User: The target is a Dabb family protein from Bacillaceae, possibly one domain of it: MVEHLTFINFGNEEIEDKKVDLIDKIKAFNNHIPGVIDAQAGENFKEGFDFGISIRFKDKKSFEEYIPHPKHQEVASLLREMEMSDFTVVDFEF

The starting design is a nanobody, numbered sequentially along its chain: QVQLVESGGALVQPGGSLRLSCAASGFTFRYSEMRWYRQAPGKEREWVAGMLLEFDVTSYEDSVKGRFTISRDDARNTVYLQMNSLKPEDTAVYYCNVLNRGGYWGQGTQVTVSS

Co-folded model of the target and the binder:
């Protein structure tokens, strides 16, 4: 399996409606994207990064096929409209 | 083996332009995050710009916004930093970094902005 973790700081608080839409679209990935086992996203309730995304894939092939998928591209387009100040990624197999 | 090679640093006049390259090998670049840092003599290394490659999303330190641009060439496994309207305070060794591969660093490339 593959775990794909993305952590984000947003530079603008005027994006609350976009955050809700972002969470809904990410959580729907396992219904629309082959090989996604679970997808979660939400705001951090502690100090650190503002927002977290966690996507679990069946294998590396499923992860690579997710990148060009139309539903992933919808999320990518939304993120490009949002102002980010920092981000980091952790990927691992298990 | 993961390798990062910075290139493109040079001596330029104030107001000039340069394009830096960070060529990667030994890993798939397009799923990574990429950062440019710089270090001036006697100062700590500071973050300049970053790109979340999966989403094609960029972020810039305030002093370089509108002057510097990150771009990518997946076929060459390379990320670029286009630097325009260069100022003497941009003088530094520039480094690229990929954190999701154990924090790999390149060797750096010297940019000098001087008359």
């Amino acid at each position: 399996m593959v775990e794909h973790l993305t952590f984000i700081n947003f530079g603008n608080e005027e994006i609350e409606d976009k955050k809700v839409d972002l969470i809904d679209k990410i959580k729907a990935f396992n219904n629309h994207i082959p090989g996604v086992i679970d997808a979660q996203a939400g705001e951090n309730f502690k100090e650190g990064f503002d927002f977290g995304i966690s996507i679990r894939f069946k294998d590396k092939k499923s992860f690579e096929e997710y990148i060009p998928h139309p539903k992933h591209q919808e999320v990518a387009s939304l993120l490009r409209e949002m102002e980010m100040s920092d981000f980091t990624v952790v990927d691992f197999e298990f | 083996q993961v390798q990062l090679v910075e290139s493109g640093g040079a001596l330029v006049q104030p107001g000039g332009s340069l394009r830096l390259s960070c060529a990667a090998s030994g890993f798939t670049f397009r799923y990574s995050e990429m950062r440019w840092y710089r270090q001036a003599p006697g100062k700590e290394r500071e973050w300049v710009a970053g790109m979340l490659l999966e989403f094609d999303v960029t972020s810039y330190e305030d002093s370089v916004k509108g002057r510097f641009t990150i771009s990518r060439d997946d076929a060459r496994n390379t990320v670029y930093l286009q630097m325009n309207s260069l100022k003497p305070e941009d003088t530094a060794v520039y480094y690229c970094n990929v954190l999701n591969r154990g924090g790999y660093w390149g060797q750096g490339t010297q940019v000098t902005v001087s008359s």

How does it sit on the target?

Reply: In CDR2, the binder's E54 hydrogen-bonds to the target's H4, Y66 and H72, while F55 lies against helical residues H72, A76 and L79. In CDR1, E33 and R35 hydrogen-bond to the target's strand at F87 and T88, and R35 forms a salt bridge with its D86. All structures and changes in binding here are computed, not measured.

User: Does the first trial, R35Y+D56N, tend to improve or spoil predicted binding?

Reply: It tends to spoil it badly, leaving no reliable pose. Tyrosine lacks the charge that pairs R35 with the target's D86, whereas D56 in CDR2 only grazes the target's R80. Losing arginine is the likelier cause, but the replacements are not separated.

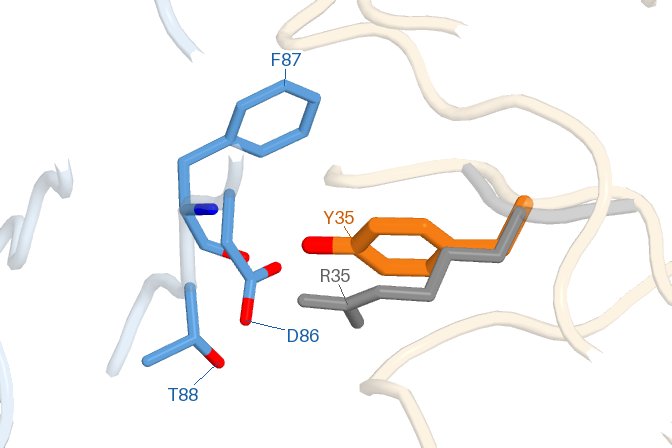
R35Y laid onto the earlier pose, with the old side chain gray, the new one orange, and target D86, F87 and T88 blue. In every panel, a dashed line is a polar contact in that particular model; only those that persist from model to model count as bonds in the text.

User: Is R35L+E54L predicted to bind worse than the working design, still the starting one?

Reply: Yes, far worse, and its placement is uncertain. Leucines can supply neither R35's salt bridge nor E54's hydrogen bonds, so either loss could be responsible.

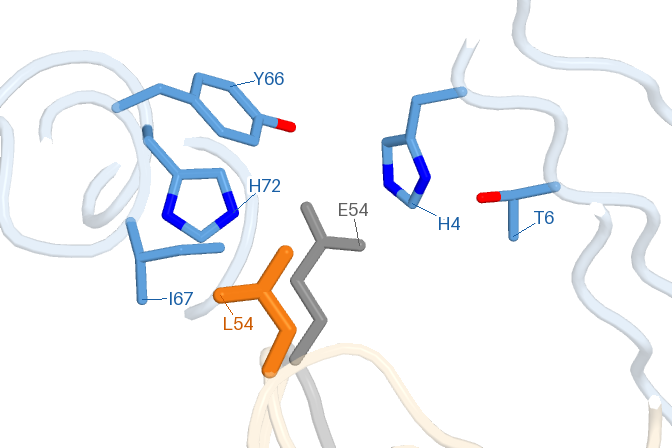
E54L laid onto the earlier pose, near target H4, Y66 and H72.

User: State whether E54I alone is favourable or unfavourable in the predictions.

Reply: Strongly unfavourable, with no dependable pose. Isoleucine has no polar atoms in its side chain to meet the target's H4, Y66 and H72, which probably need a hydrogen-bonding partner.

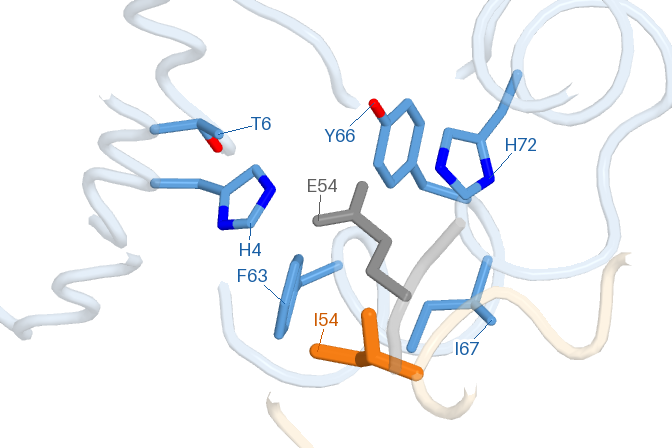
E54I near target H4, Y66 and H72.

User: Label L53W, in CDR2, as a predicted gain, loss or neutral.

Reply: Gain, and it becomes the working design. Leucine makes no steady contact, while the larger tryptophan reaches the target's F63 and I67, plausibly covering a hydrophobic patch. In CDR3, L99 now meets the target's T88 and V89, and N100 hydrogen-bonds to V89's backbone. The binder's Y31 loses I67, and E33 loses its side-chain bond and packing with T88.

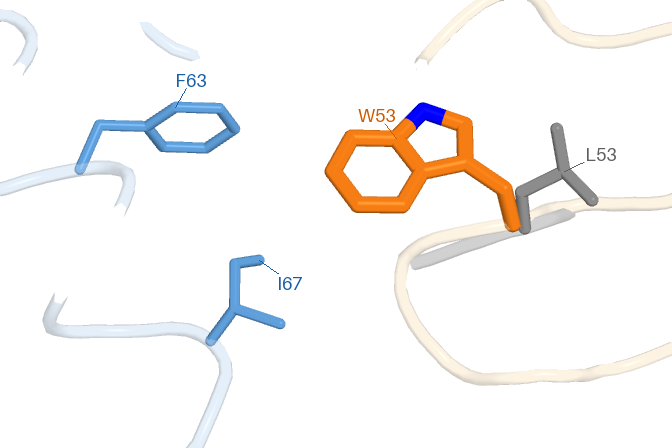
L53W beside target F63 and I67.

User: Does E33N+S59A tend to help or harm modelled binding?

Reply: It tends to help, and both replacements are kept. N33 retains glutamate's contact with the target's F87 but drops V89. In CDR2, A59 touches F87 as well as the M84 that serine met, a nonpolar setting that should suit a methyl group. In the framework, W47 gains the target's D86 and Y60 forms a backbone hydrogen bond with M84, though W53 loses F63. Neither replacement can take sole credit.

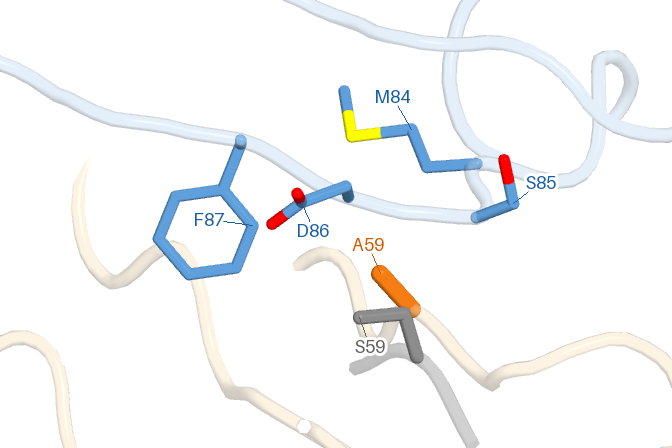
S59A beside target M84, S85, D86 and F87.

User: Is L52E+A59G, both in CDR2, expected to bind worse than this working design?

Reply: Yes, much worse. E52 still touches the target's M84 and F87, but puts a charge where leucine offered a hydrophobic surface. G59 loses F87 and only brushes M84. Both changes plausibly weaken the same nonpolar patch.

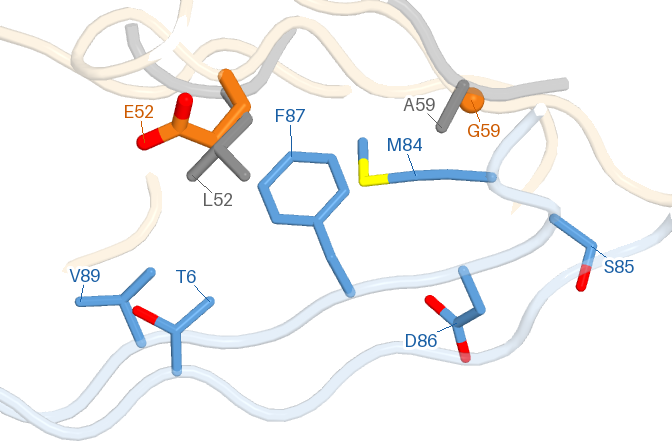
L52E+A59G near target M84 and F87.

User: Is L52D+N100D computed to be favourable or unfavourable?

Reply: Very unfavourable, with no trustworthy pose. Aspartate seems ill suited to L52's place against the target's M84 and F87. At 100, it may also disturb the hydrogen bond to V89's backbone. Their shares are unknown.

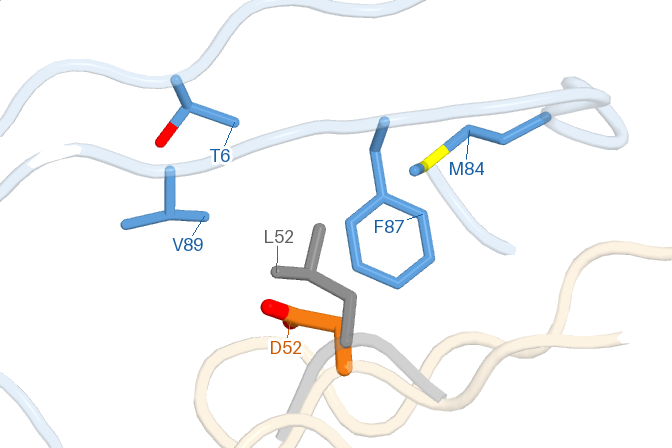
L52D near target M84, F87 and V89.

User: Is E54F+L99N a predicted gain, a loss or neutral?

Reply: A large loss, and the complex is not reliably placed. Phenylalanine cannot reproduce E54's hydrogen bonds, and asparagine makes L99's nonpolar contact with the target's F87, T88 and V89 polar. Either could hurt.

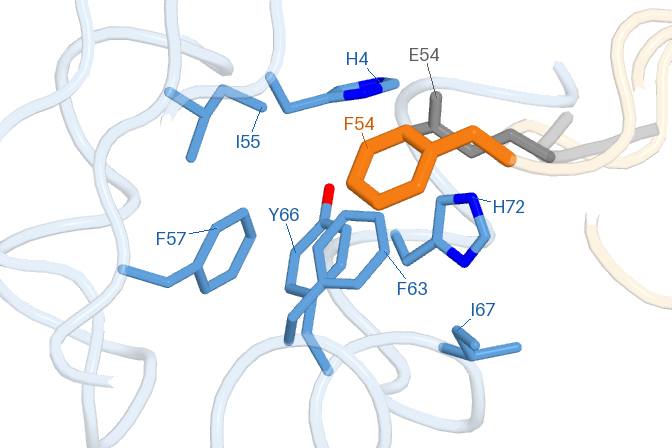
E54F near target H4, F63, Y66 and H72.

User: Does E54Q tend to improve or spoil computed binding?

Reply: It tends to spoil it severely, and no convincing pose emerges. Glutamine has glutamate's length but exchanges the charged carboxylate for a neutral amide. The target's H4, Y66 and H72 therefore seem to need more than a polar group of that size.

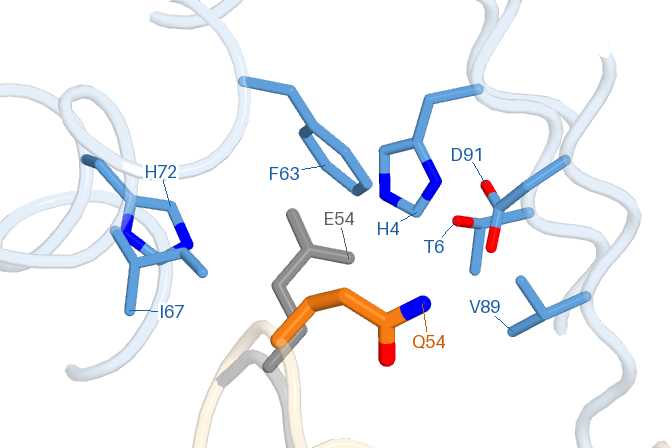
E54Q near target H4, I67 and H72.

User: Is E54D predicted to be worse than the working design?

Reply: Yes, far worse. Aspartate keeps hydrogen bonds to the target's H4 and Y66, but bonds to H72 through the backbone and no longer nestles against Y66 and I67. The binder's Y31, L52 and W53 gain contacts, while Y60 loses its bond to M84. Being one carbon shorter probably matters, so the site appears to want both charge and reach.

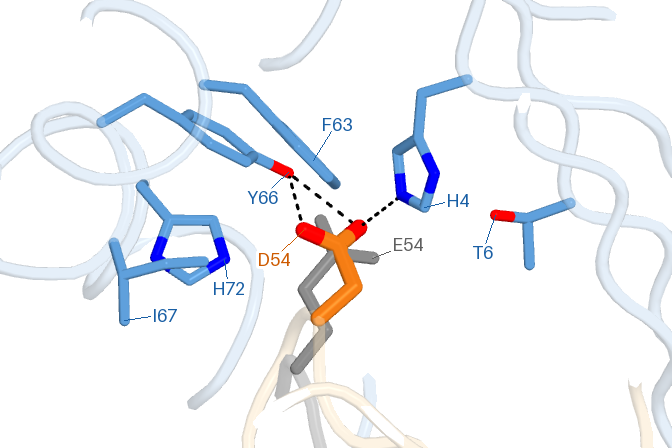
E54D near target H4, Y66 and H72.

User: State whether G50N, in CDR2, is expected to be favourable or unfavourable.

Reply: Unfavourable. Glycine scarcely meets the target's F87, whereas asparagine rests against it and hydrogen-bonds to D86. The binder's E54 also gains contact with H72, but Y60 loses its backbone bond to M84. The added side chain may nudge the strand out of position, though the contacts do not settle this.

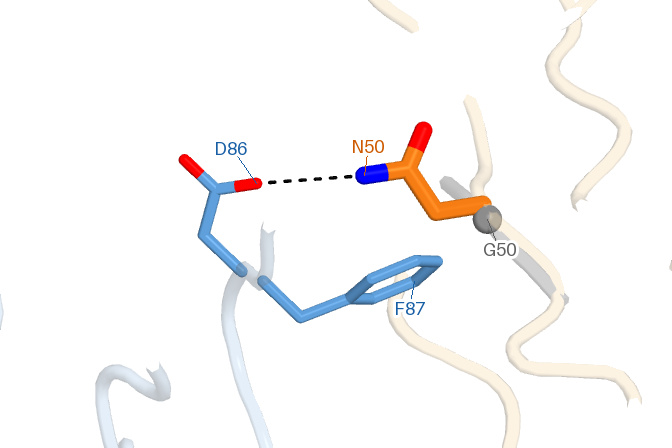
G50N beside target D86 and F87.

User: Label F55L as a modelled gain, loss or neutral.

Reply: A large loss. Phenylalanine spans the target's H72, V75, A76 and L79. Leucine keeps H72, A76 and the backbone bond to R80, but loses V75 and L79. The binder's E54 also loses Y66, and L52 loses M84. The ring's broad surface may steady its neighbours as well as cover the helix.

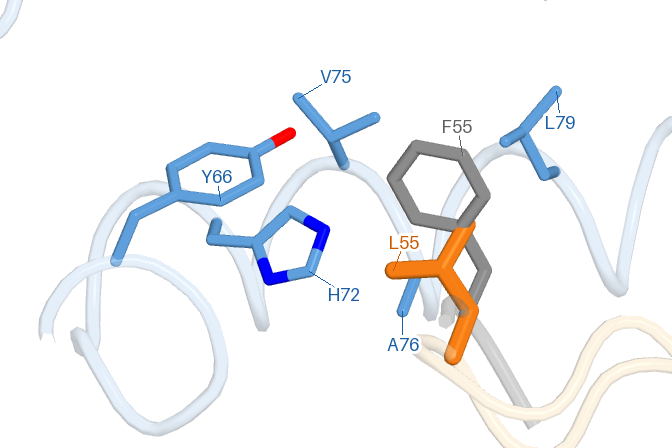
F55L against target H72, V75, A76 and L79.

User: Does F55R tend to strengthen or weaken predicted binding?

Reply: It tends to weaken it greatly, leaving the pose uncertain. Arginine is large, but flexible and charged, probably a poor substitute for a ring against the target's nonpolar V75, A76 and L79.

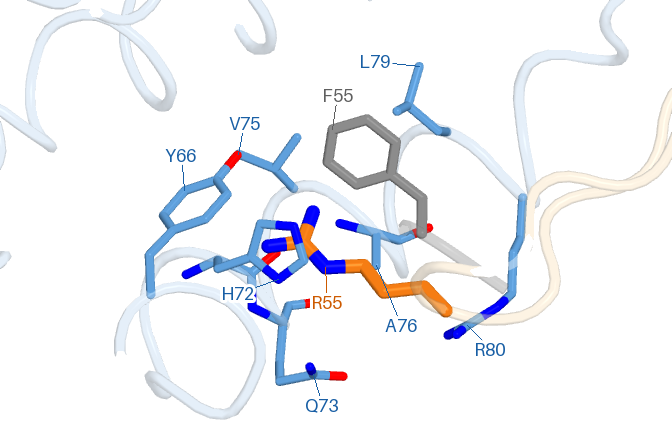
F55R laid onto the earlier pose, near target H72, V75, L79 and R80.

User: Is E54H computed to bind worse than the working design?

Reply: Yes, far worse, without a credible pose. Histidine can hydrogen-bond, but its bulky, usually neutral ring is unlikely to bridge the target's H4, Y66 and H72 as glutamate does.

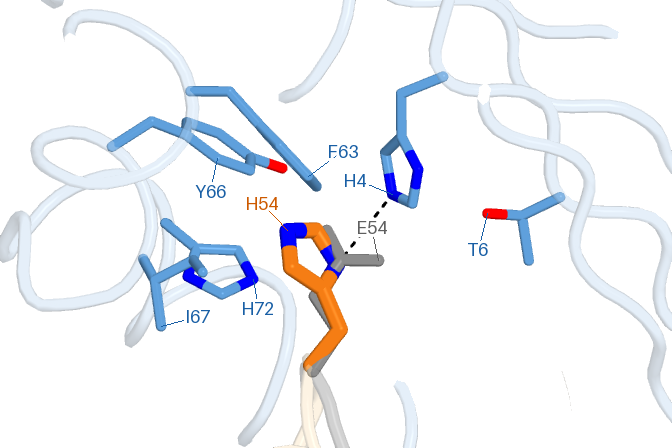
E54H near target H4, Y66 and H72.

User: Do the predictions rate V57A, in CDR2, as favourable or unfavourable?

Reply: Favourable, and it joins the working design. Valine presses against the target's L79, R80 and M84, while alanine only skims R80 and M84. The binder's R35 regains its salt bridge with D86, which had lapsed along the way. Less bulk may let the binder settle better, though the contacts alone do not establish why.

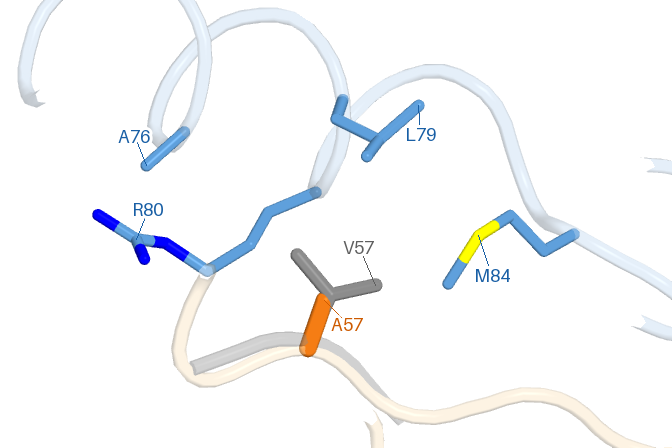
V57A near target L79, R80 and M84.

User: Is F55V an expected gain, a loss or neutral?

Reply: A loss. Valine keeps the target's A76 and L79 and the backbone bond to R80, but gives up H72 and V75. The binder's E54 gains contact with H72 and A57 with R80, while L99 loses F87. Again, a smaller side chain seems to cover too little helix. The penalty is milder than leucine's, but the working designs differ, so they are not directly comparable.

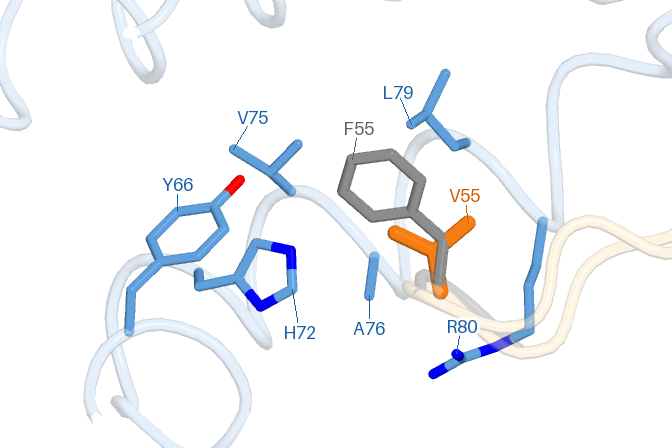
F55V against target H72, V75, A76 and L79.

User: Does L52E alone tend to improve or spoil modelled binding?

Reply: It tends to spoil it badly, with no reliable pose. This isolates position 52, where a carboxylate replaces leucine's hydrophobic contact with the target's M84 and F87. The cost of burying a charge would fit all the acidic variants tried here.

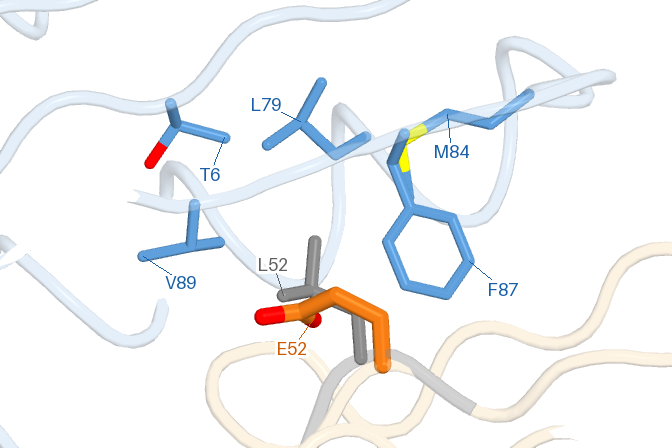
L52E near target M84 and F87.

User: Which design is best overall, and what does this target want from a binder?

Reply: The best carries E33N+L53W+V57A+S59A. It is predicted to bind far better than the start, with a confidently modelled interface. Its sequence is: QVQLVESGGALVQPGGSLRLSCAASGFTFRYSNMRWYRQAPGKEREWVAGMLWEFDATAYEDSVKGRFTISRDDARNTVYLQMNSLKPEDTAVYYCNVLNRGGYWGQGTQVTVSS

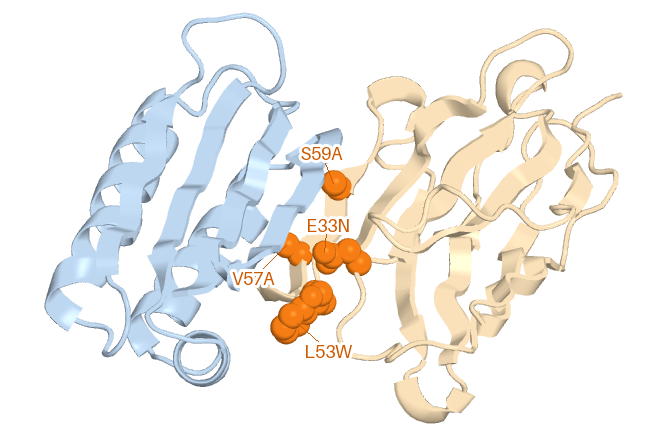
The final complex, with the target pale blue, the binder pale orange, and side chains that differ from the start as orange spheres.

The predictions favour glutamate at binder position 54, with the charge and reach to engage the target's H4, Y66 and H72. Around it they favour hydrophobic side chains: leucine at 52 against M84 and F87, tryptophan at 53 on I67, and phenylalanine at 55 across the helix from H72 to L79.

Small residues appear to suit binder positions 50 and 57, and alanine at 59 is favoured together with asparagine at 33. Along the target's strand, the preferred design keeps R35 paired with D86, L99 against F87 to V89, and N100 bonded to V89's backbone, although those three were only changed alongside other residues.

The predictions argue against every replacement tried for E54, even glutamine or aspartate, as well as an acid at 52, a smaller or charged side chain at 55, and asparagine at 50, despite its extra contacts.